Substitutions in a nanobody designed against a YlxR family protein

The target was a YlxR family protein from Solirubrobacterales, possibly a single domain of it: MRTCAGCGRRAPRADLHRFARVNGALVPDPAAVLPGRGAWLHESQQCFAAAVSRRGFQRAFRGPVHIPQNIVDSTHTWPRSASTS

The starting nanobody, numbered sequentially along its chain, was: QVQLVESGGGSAQPGGSLRLSCAVSGSTYGILSVGWFRQAPGKQRELVARINTFFGGTNYADSVKGRFTISRDNGWNTVYLQSNSLKPEDSAVYYCNVRSAIIGTDSDYDYWGQGTQVTVSS

Predicted complex (target, then binder):
């Protein structure tokens, strides 16, 4: 059981997605392979937005964390068109 | 680093089905989305389907909506495209794509596989 960083309700780990903090920045960790504290959220934009607006990530990490704009952008409906390199 | 290997391509008749697979190896953290693009000869590469890693939100090209389904395993080691009700216009090289955050920045990087051919006879 883990507490959702967005809504504050407890849920089985299998129902939640993990984010980690790496070099002070939020990083998606969907396979839960990174060490250290995690922030766990329900698979919803509402829970992500709440974690951002209510400092849920900071509480989960027990400290500061930078939330990169591309992570925020990736939680909306569809990100920018892919470009070839 | 992420490496992508597609499989499951081949020939089909109109109305048939193929299941494409993409093996994802290397680092699975930082992945923002996984998806499939396709490119027919003489045309630009186009999005077919994409799934967001955080909440599973999907996006499909209008031309495949209702016929194609993107999915993945729990570990994000394999991404699938179930391609039903195939049409000759679905013939293309299908590419697996992973978009990953560049840690410590606001930038992302696209990884591409080598492609797998899908041919639907007319």
């Amino acid at each position: 059981m883990r507490t959702c960083a967005g809504c504050g309700r407890r849920a089985p780990r299998a129902d939640l997605h993990r984010f980690a903090r790496v070099n002070g920045a939020l990083v998606p960790d969907p396979a839960a392979v990174l060490p250290g504290r995690g922030a766990w959220l329900h698979e919803s934009q509402q829970c992500f937005a709440a974690a951002v607006s209510r400092r849920g990530f900071q509480r989960a990490f027990r400290g500061p964390v930078h939330i990169p704009q591309n992570i925020v952008d990736s939680t909306h409906t569809w990100p920018r068109s892919a470009s070839t390199s | 680093q992420v490496q992508l290997v597609e499989s499951g391509g081949g020939s089909a008749q109109p109305g048939g089905s193929l299941r494409l697979s993409c093996a994802v190896s290397g680092s699975t953290y930082g992945i923002l989305s996984v998806g499939w693009f396709r490119q027919a000869p003489g045309k630009q590469r186009e999005l077919v389907a994409r799934i967001n890693t955080f909440f599973g939100g999907t996006n499909y090209a209008d031309s495949v909506k209702g016929r194609f389904t993107i999915s993945r395993d729990n570990g994000w080691n394999t991404v699938y495209l179930q391609s039903n009700s195939l049409k000759p216009e679905d013939s293309a090289v299908y590419y697996c794509n992973v978009r990953s955050a560049i840690i410590g920045t606001d930038s992302d990087y696209d990884y591409w596989g080598q492609g797998t051919q899908v041919t639907v006879s007319s």

All structures and binding effects described here were predicted by computation, and none was measured.

The first variant combined Y29→V in CDR1 with F55→K in CDR2 and was predicted to be highly advantageous. Y29 had rested against target D29 and L34, and the smaller valine kept only L34. F55 had lain against target E43, S44 and T75, whereas the lysine hydrogen-bonded to the backbone of target A14 and used its own backbone to bond to E43. The binder also shifted. Its F54 left target F19, reached L16 and made a backbone hydrogen bond to E43, and its T28 met target A31, while the contacts of binder R50 with target W78 and binder T53 with target H17 were lost. A positive side chain plausibly suited the neighborhood of the target's acidic D15 and E43, but neither substitution could be credited alone. This variant became the parent sequence.

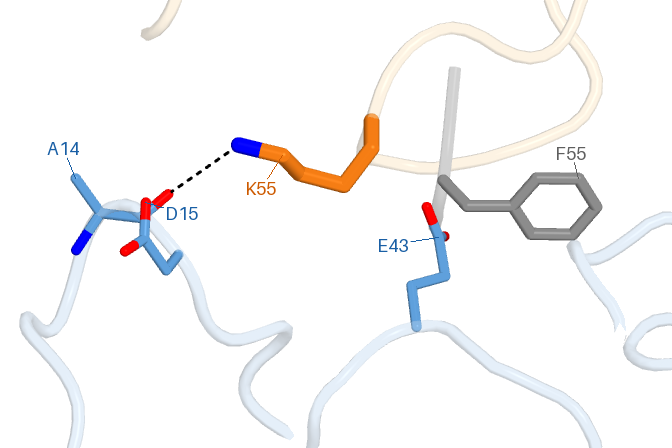
F55→K near target A14, D15 and E43, with the old binder laid onto the new pose, the old side chain in gray, the new in orange and target residues in blue. Each close-up shows one of several predicted models, with close polar atoms joined by dashes; a bond that most other predictions lack is treated as absent in the text.

G56→H, in CDR2, was predicted to destabilize the complex. The glycine had made no consistent contact, while the histidine leaned on target P79 and formed a backbone hydrogen bond to target E43. Added contacts did not ensure a gain, perhaps because the loop needed glycine's small size or backbone freedom. The parent sequence was retained.

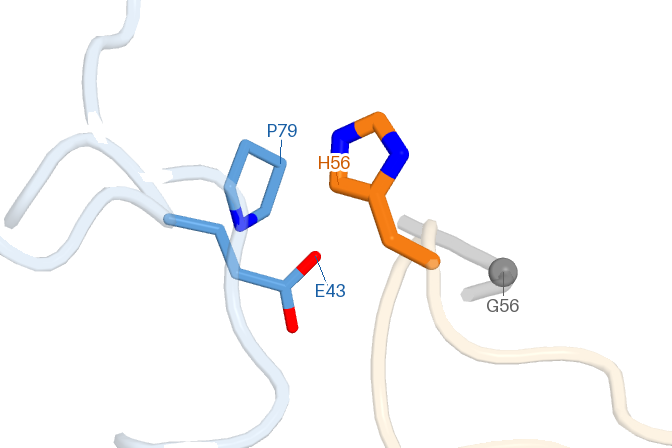
G56→H with target E43 and P79.

Together, I31→L and L32→I in CDR1 were predicted to be severely damaging. I31 had only grazed target P28 and P30, and L32 had grazed P28, I71 and S74. The variant could not be placed reliably on the target. Leucine and isoleucine differ only in where they branch, so the loop may have been sensitive to shape, although either substitution could have been responsible. Neither was kept.

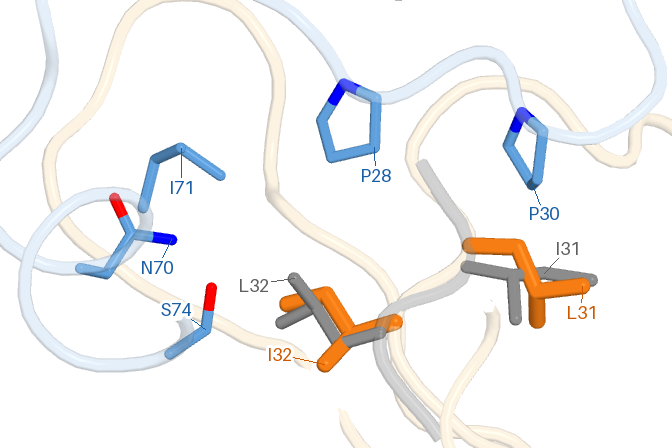
I31→L and L32→I with target P28, P30, N70, I71 and S74.

Pairing I31→Y in CDR1 with T105→R in CDR3 was also predicted to be very damaging, and the pair was dropped. Both original residues had sat at the edge of contact, I31 by target P28 and P30 and T105 by target P68 and N70. No dependable binding arrangement emerged. The larger side chains may not have fitted, but their effects could not be separated.

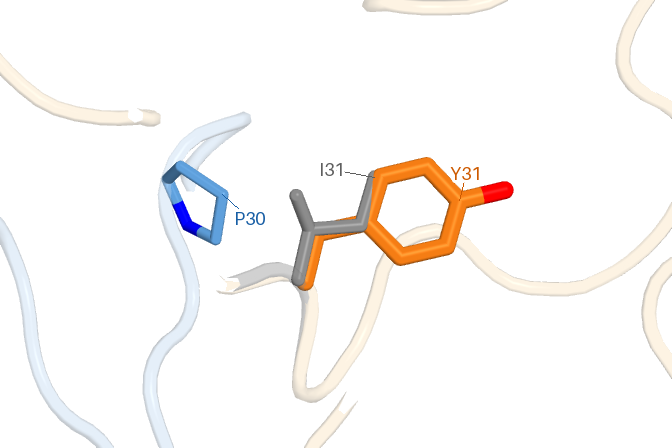
I31→Y with target P30.

The CDR3 substitutions D106→G and S107→G were predicted to destabilize the complex greatly. D106 had hydrogen-bonded to the backbone of target Q69, and the backbone of S107 to target N70, both in a helix. Neither glycine held a lasting contact. The binder moved, gaining contacts with target P28 and T77 but losing the backbone hydrogen bonds from its G30 to P28 and its F54 to E43. Losing the aspartate and loosening the loop may have released an anchor for the whole interface. The parent sequence stood.

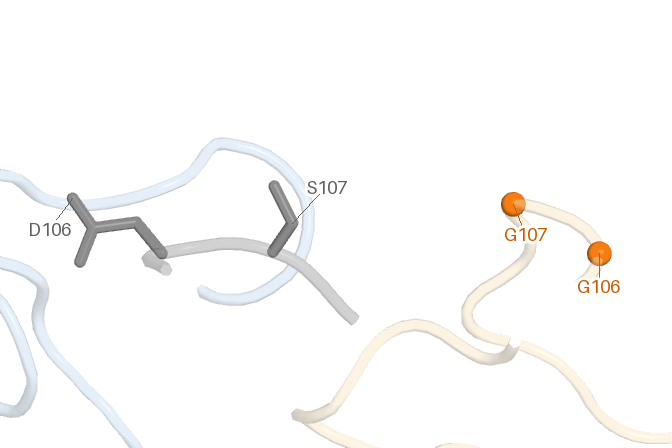
D106→G and S107→G, with the old binder laid onto the new pose.

For G30→F in CDR1, the predicted effect was severely damaging. G30 had made a backbone-to-backbone hydrogen bond with P28, in a target strand, and with phenylalanine there the binder had no credible placement. Such a bond brings the main chains close together, which probably left little room for a side chain. The glycine stayed.

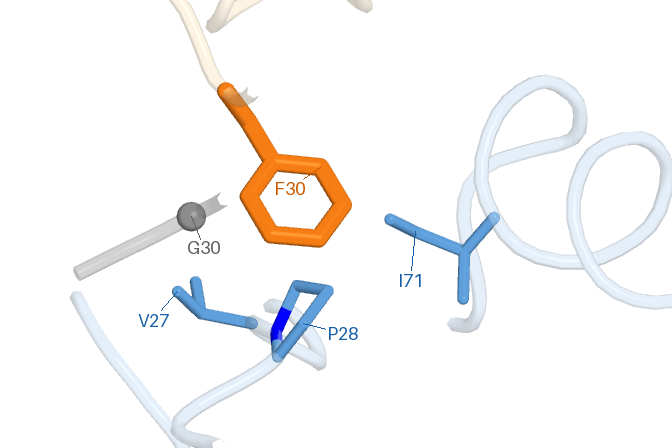
G30→F with target V27, P28 and I71.

I103→V, in CDR3, was predicted to be tolerated, with essentially no change. Like the isoleucine, the valine nestled against target V22 and V27. This hydrophobic patch on the target's strands apparently accepted either branched side chain. With no clear gain, the parent sequence kept I103.

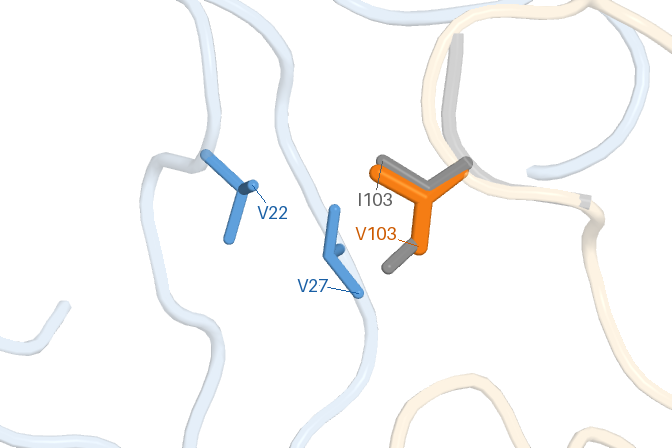
I103→V with target V22 and V27.

A large destabilization was predicted for T105→V in CDR3, which was set aside. The threonine had brushed target P68 and N70, the valine brushed only N70, and binder D106 gained a hydrogen bond to the N70 backbone. These small differences did not explain the result. Since valine has nearly the shape of threonine, the missing hydroxyl may have mattered to the loop's conformation or hydration.

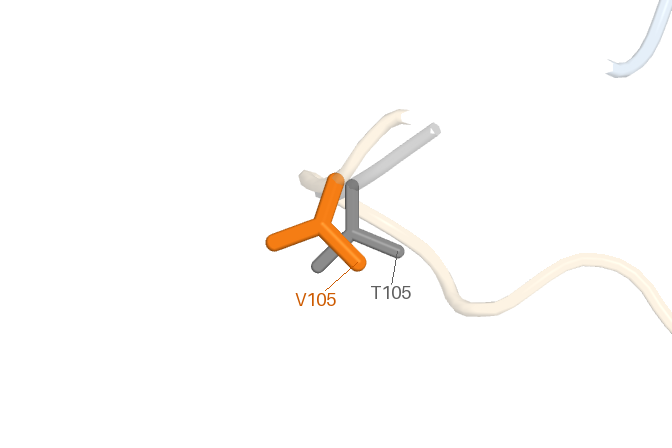
T105→V in the binder's CDR3.

G30→S was predicted to be highly damaging and was not adopted. The parent's backbone bond to target P28 gave way to a complex that could not be modelled with confidence. That serine fared as poorly as phenylalanine suggested that this CDR1 position had no room for even a small side chain, or needed a backbone conformation that favors glycine.

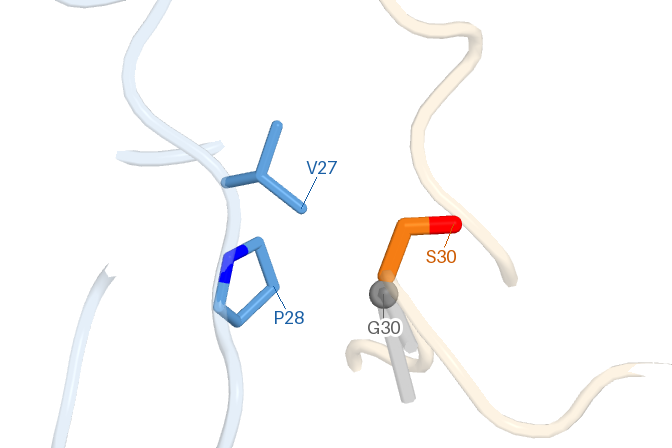
G30→S with target V27 and P28.

In CDR2, N52→S was predicted to be damaging. The asparagine had made only glancing contact with target T77. The serine hydrogen-bonded to target E43, as did the backbone of binder G56. The contacts did not account for the loss, though bonds to an exposed carboxylate can be worth little because they replace bonds to water. The parent sequence was unchanged.

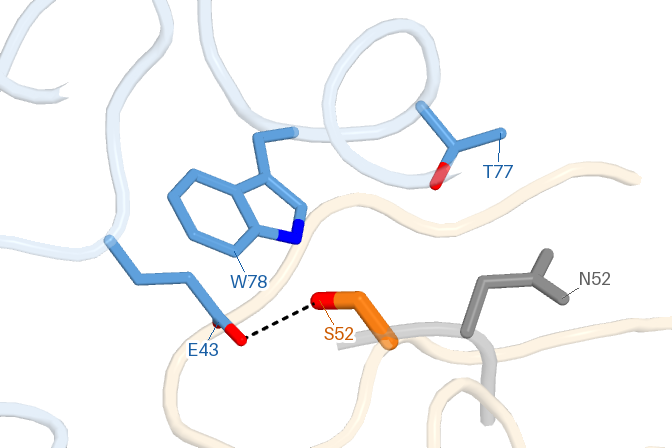
N52→S with target E43, T77 and W78.

A101→L in CDR3 was predicted to destabilize the complex. The alanine had skimmed target N70 and I71, while the leucine pressed against V27, P28 and P68. Binder D106 gained a hydrogen bond to target H66, and binder T28 lost touch with target A31. The leucine found nonpolar partners, but its bulk may have disturbed the seating of the neighboring loops, and it was not carried forward.

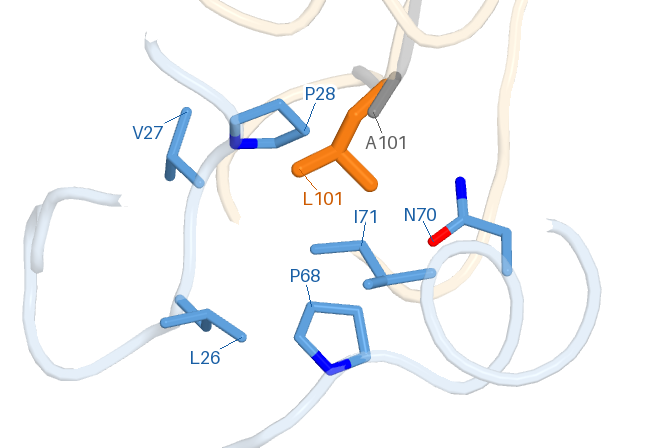
A101→L with target L26, V27, P28, P68, N70 and I71.

Reversing a CDR3 charge with D108→R was predicted to be strongly damaging. The aspartate had hydrogen-bonded to target N70, which the arginine scarcely reached. Elsewhere the binder gained contacts with target I71, Q69 and E43 and lost the one with A31. A short hydrogen-bond acceptor seemed to suit the N70 amide better than a long, positive side chain. D108 remained.

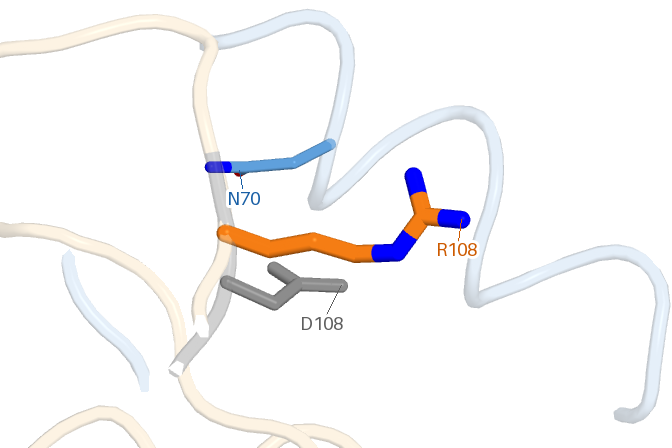
D108→R with target N70.

On its own, D106→G was predicted to destabilize the complex severely, and it too was discarded. Without the aspartate that had bonded to the backbone of target Q69, the binder found no reliable position. Changing D106 was thus enough for a large predicted loss even with S107 intact, consistent with a carboxylate anchoring CDR3 to the target helix.

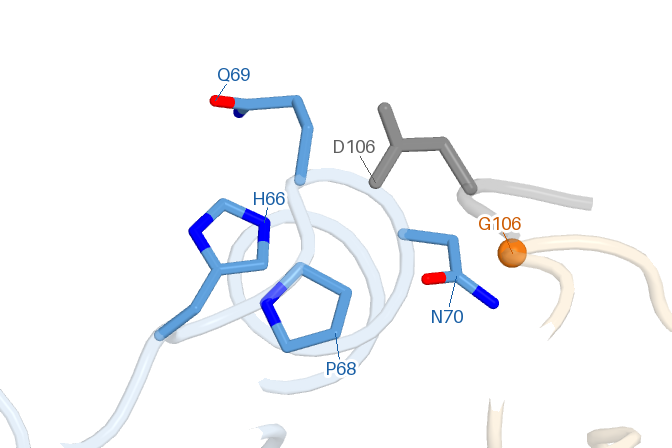
D106→G near target H66, P68, Q69 and N70, with the variant laid onto the earlier design's pose.

N52→I in CDR2 was predicted to be advantageous. The asparagine had grazed target T77, the isoleucine lightly touched both T77 and W78, and binder T28 lost its contact with target A31. Such light contacts explained little. Taken with the serine result, they suggested that a nonpolar side chain suited this spot near the tryptophan better than a polar one, or supported the loop better. This variant became the parent sequence.

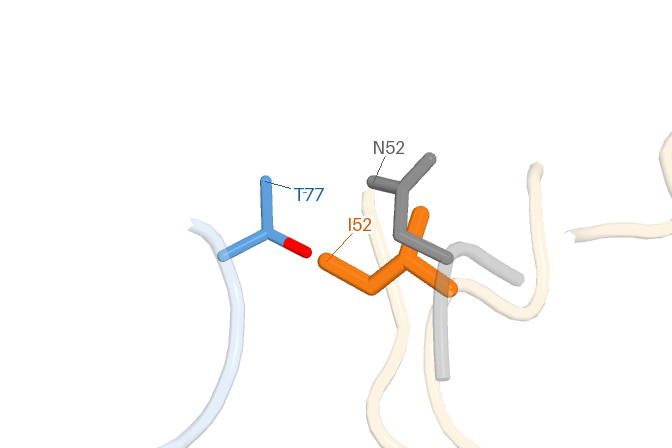
N52→I with target T77.

G56→H, made this time alongside I52, was predicted to be very damaging. The glycine again had no persistent target contact, and now the histidine variant yielded no trustworthy complex. Losses in both backgrounds supported the idea that glycine served the shape of CDR2. The parent sequence was retained.

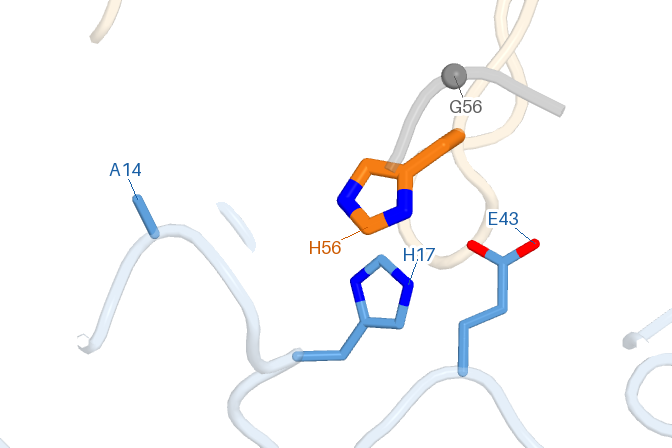
G56→H with target A14, H17 and E43.

Combining T105→E with D108→Y in CDR3 was predicted to destabilize the complex sharply. Where T105 had brushed target P68 and N70, the glutamate's backbone hydrogen-bonded to N70, and binder D106 settled against target Q69. The tyrosine, however, lost the aspartate's bond to N70 and made only faint contact there. This echoed D108→R, but T105 had also been sensitive on its own, so either substitution could have contributed. Neither was kept.

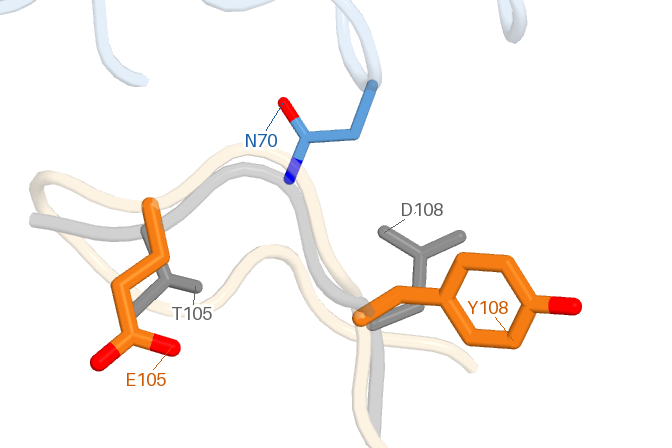
T105→E and D108→Y with target N70.

R50→E in CDR2 was predicted to be highly damaging and was not retained. Neither side chain contacted the target consistently. Binder D106 gained contact with target P68, while binder D108 lost its hydrogen bond to target N70. The effect was presumably indirect, perhaps because the charge reversal disturbed how the acidic CDR3 sat against the rest of the nanobody.

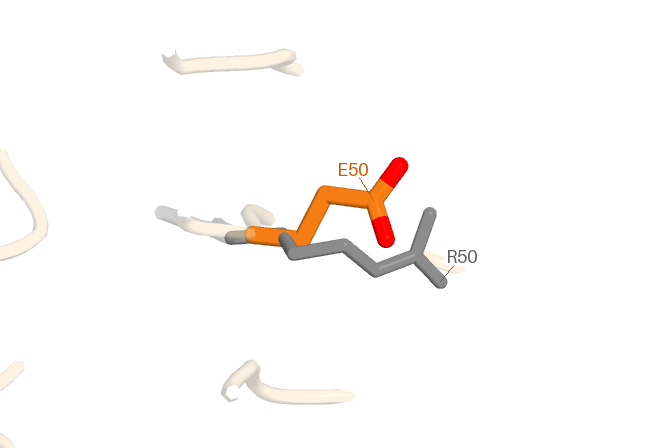
R50→E in the binder's CDR2.

The best design carried Y29→V, N52→I and F55→K and was predicted to be far more favorable than the start, with moderate confidence in its modelled interface. Its sequence was: QVQLVESGGGSAQPGGSLRLSCAVSGSTVGILSVGWFRQAPGKQRELVARIITFKGGTNYADSVKGRFTISRDNGWNTVYLQSNSLKPEDSAVYYCNVRSAIIGTDSDYDYWGQGTQVTVSS

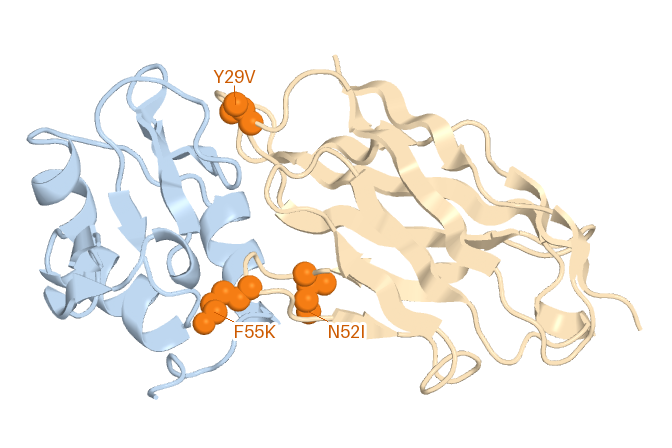
The whole final complex, with the target in pale blue, the binder in pale orange and the side chains that differ from the start as orange spheres.

The predictions favored a binder that engaged this target with all three loops. In CDR1, they favored glycine at 30 for the backbone bond to target P28, with V29 against target L34 and framework W76 nearby on target P30 and A31. In the final CDR2, T53 bonded to target E43 and lay against W78, and the aromatic F54 covered target L16, H17 and P30. The positive K55 formed a salt bridge with target D15, and the backbones of F54 and K55 both bonded to E43. T53, F54 and W76 were never varied, and V29 and K55 were tested only together. In CDR3, the predictions favored a branched hydrophobic residue at 103 for target V22 and V27, and aspartates at 106 and 108 which, with the S107 backbone, held target Q69 and N70.

Among binder residues with little direct contact, the predictions favored arginine at 50, isoleucine at 52, glycine at 56, alanine at 101 and threonine at 105. They argued against side chains at 30, added bulk at 56 or 101, removal of either aspartate at 106 or 108, and charge reversal at 50. They also advised caution at 31 and 32, which were changed only in pairs of substitutions. Extra contacts alone were a poor guide to predicted binding.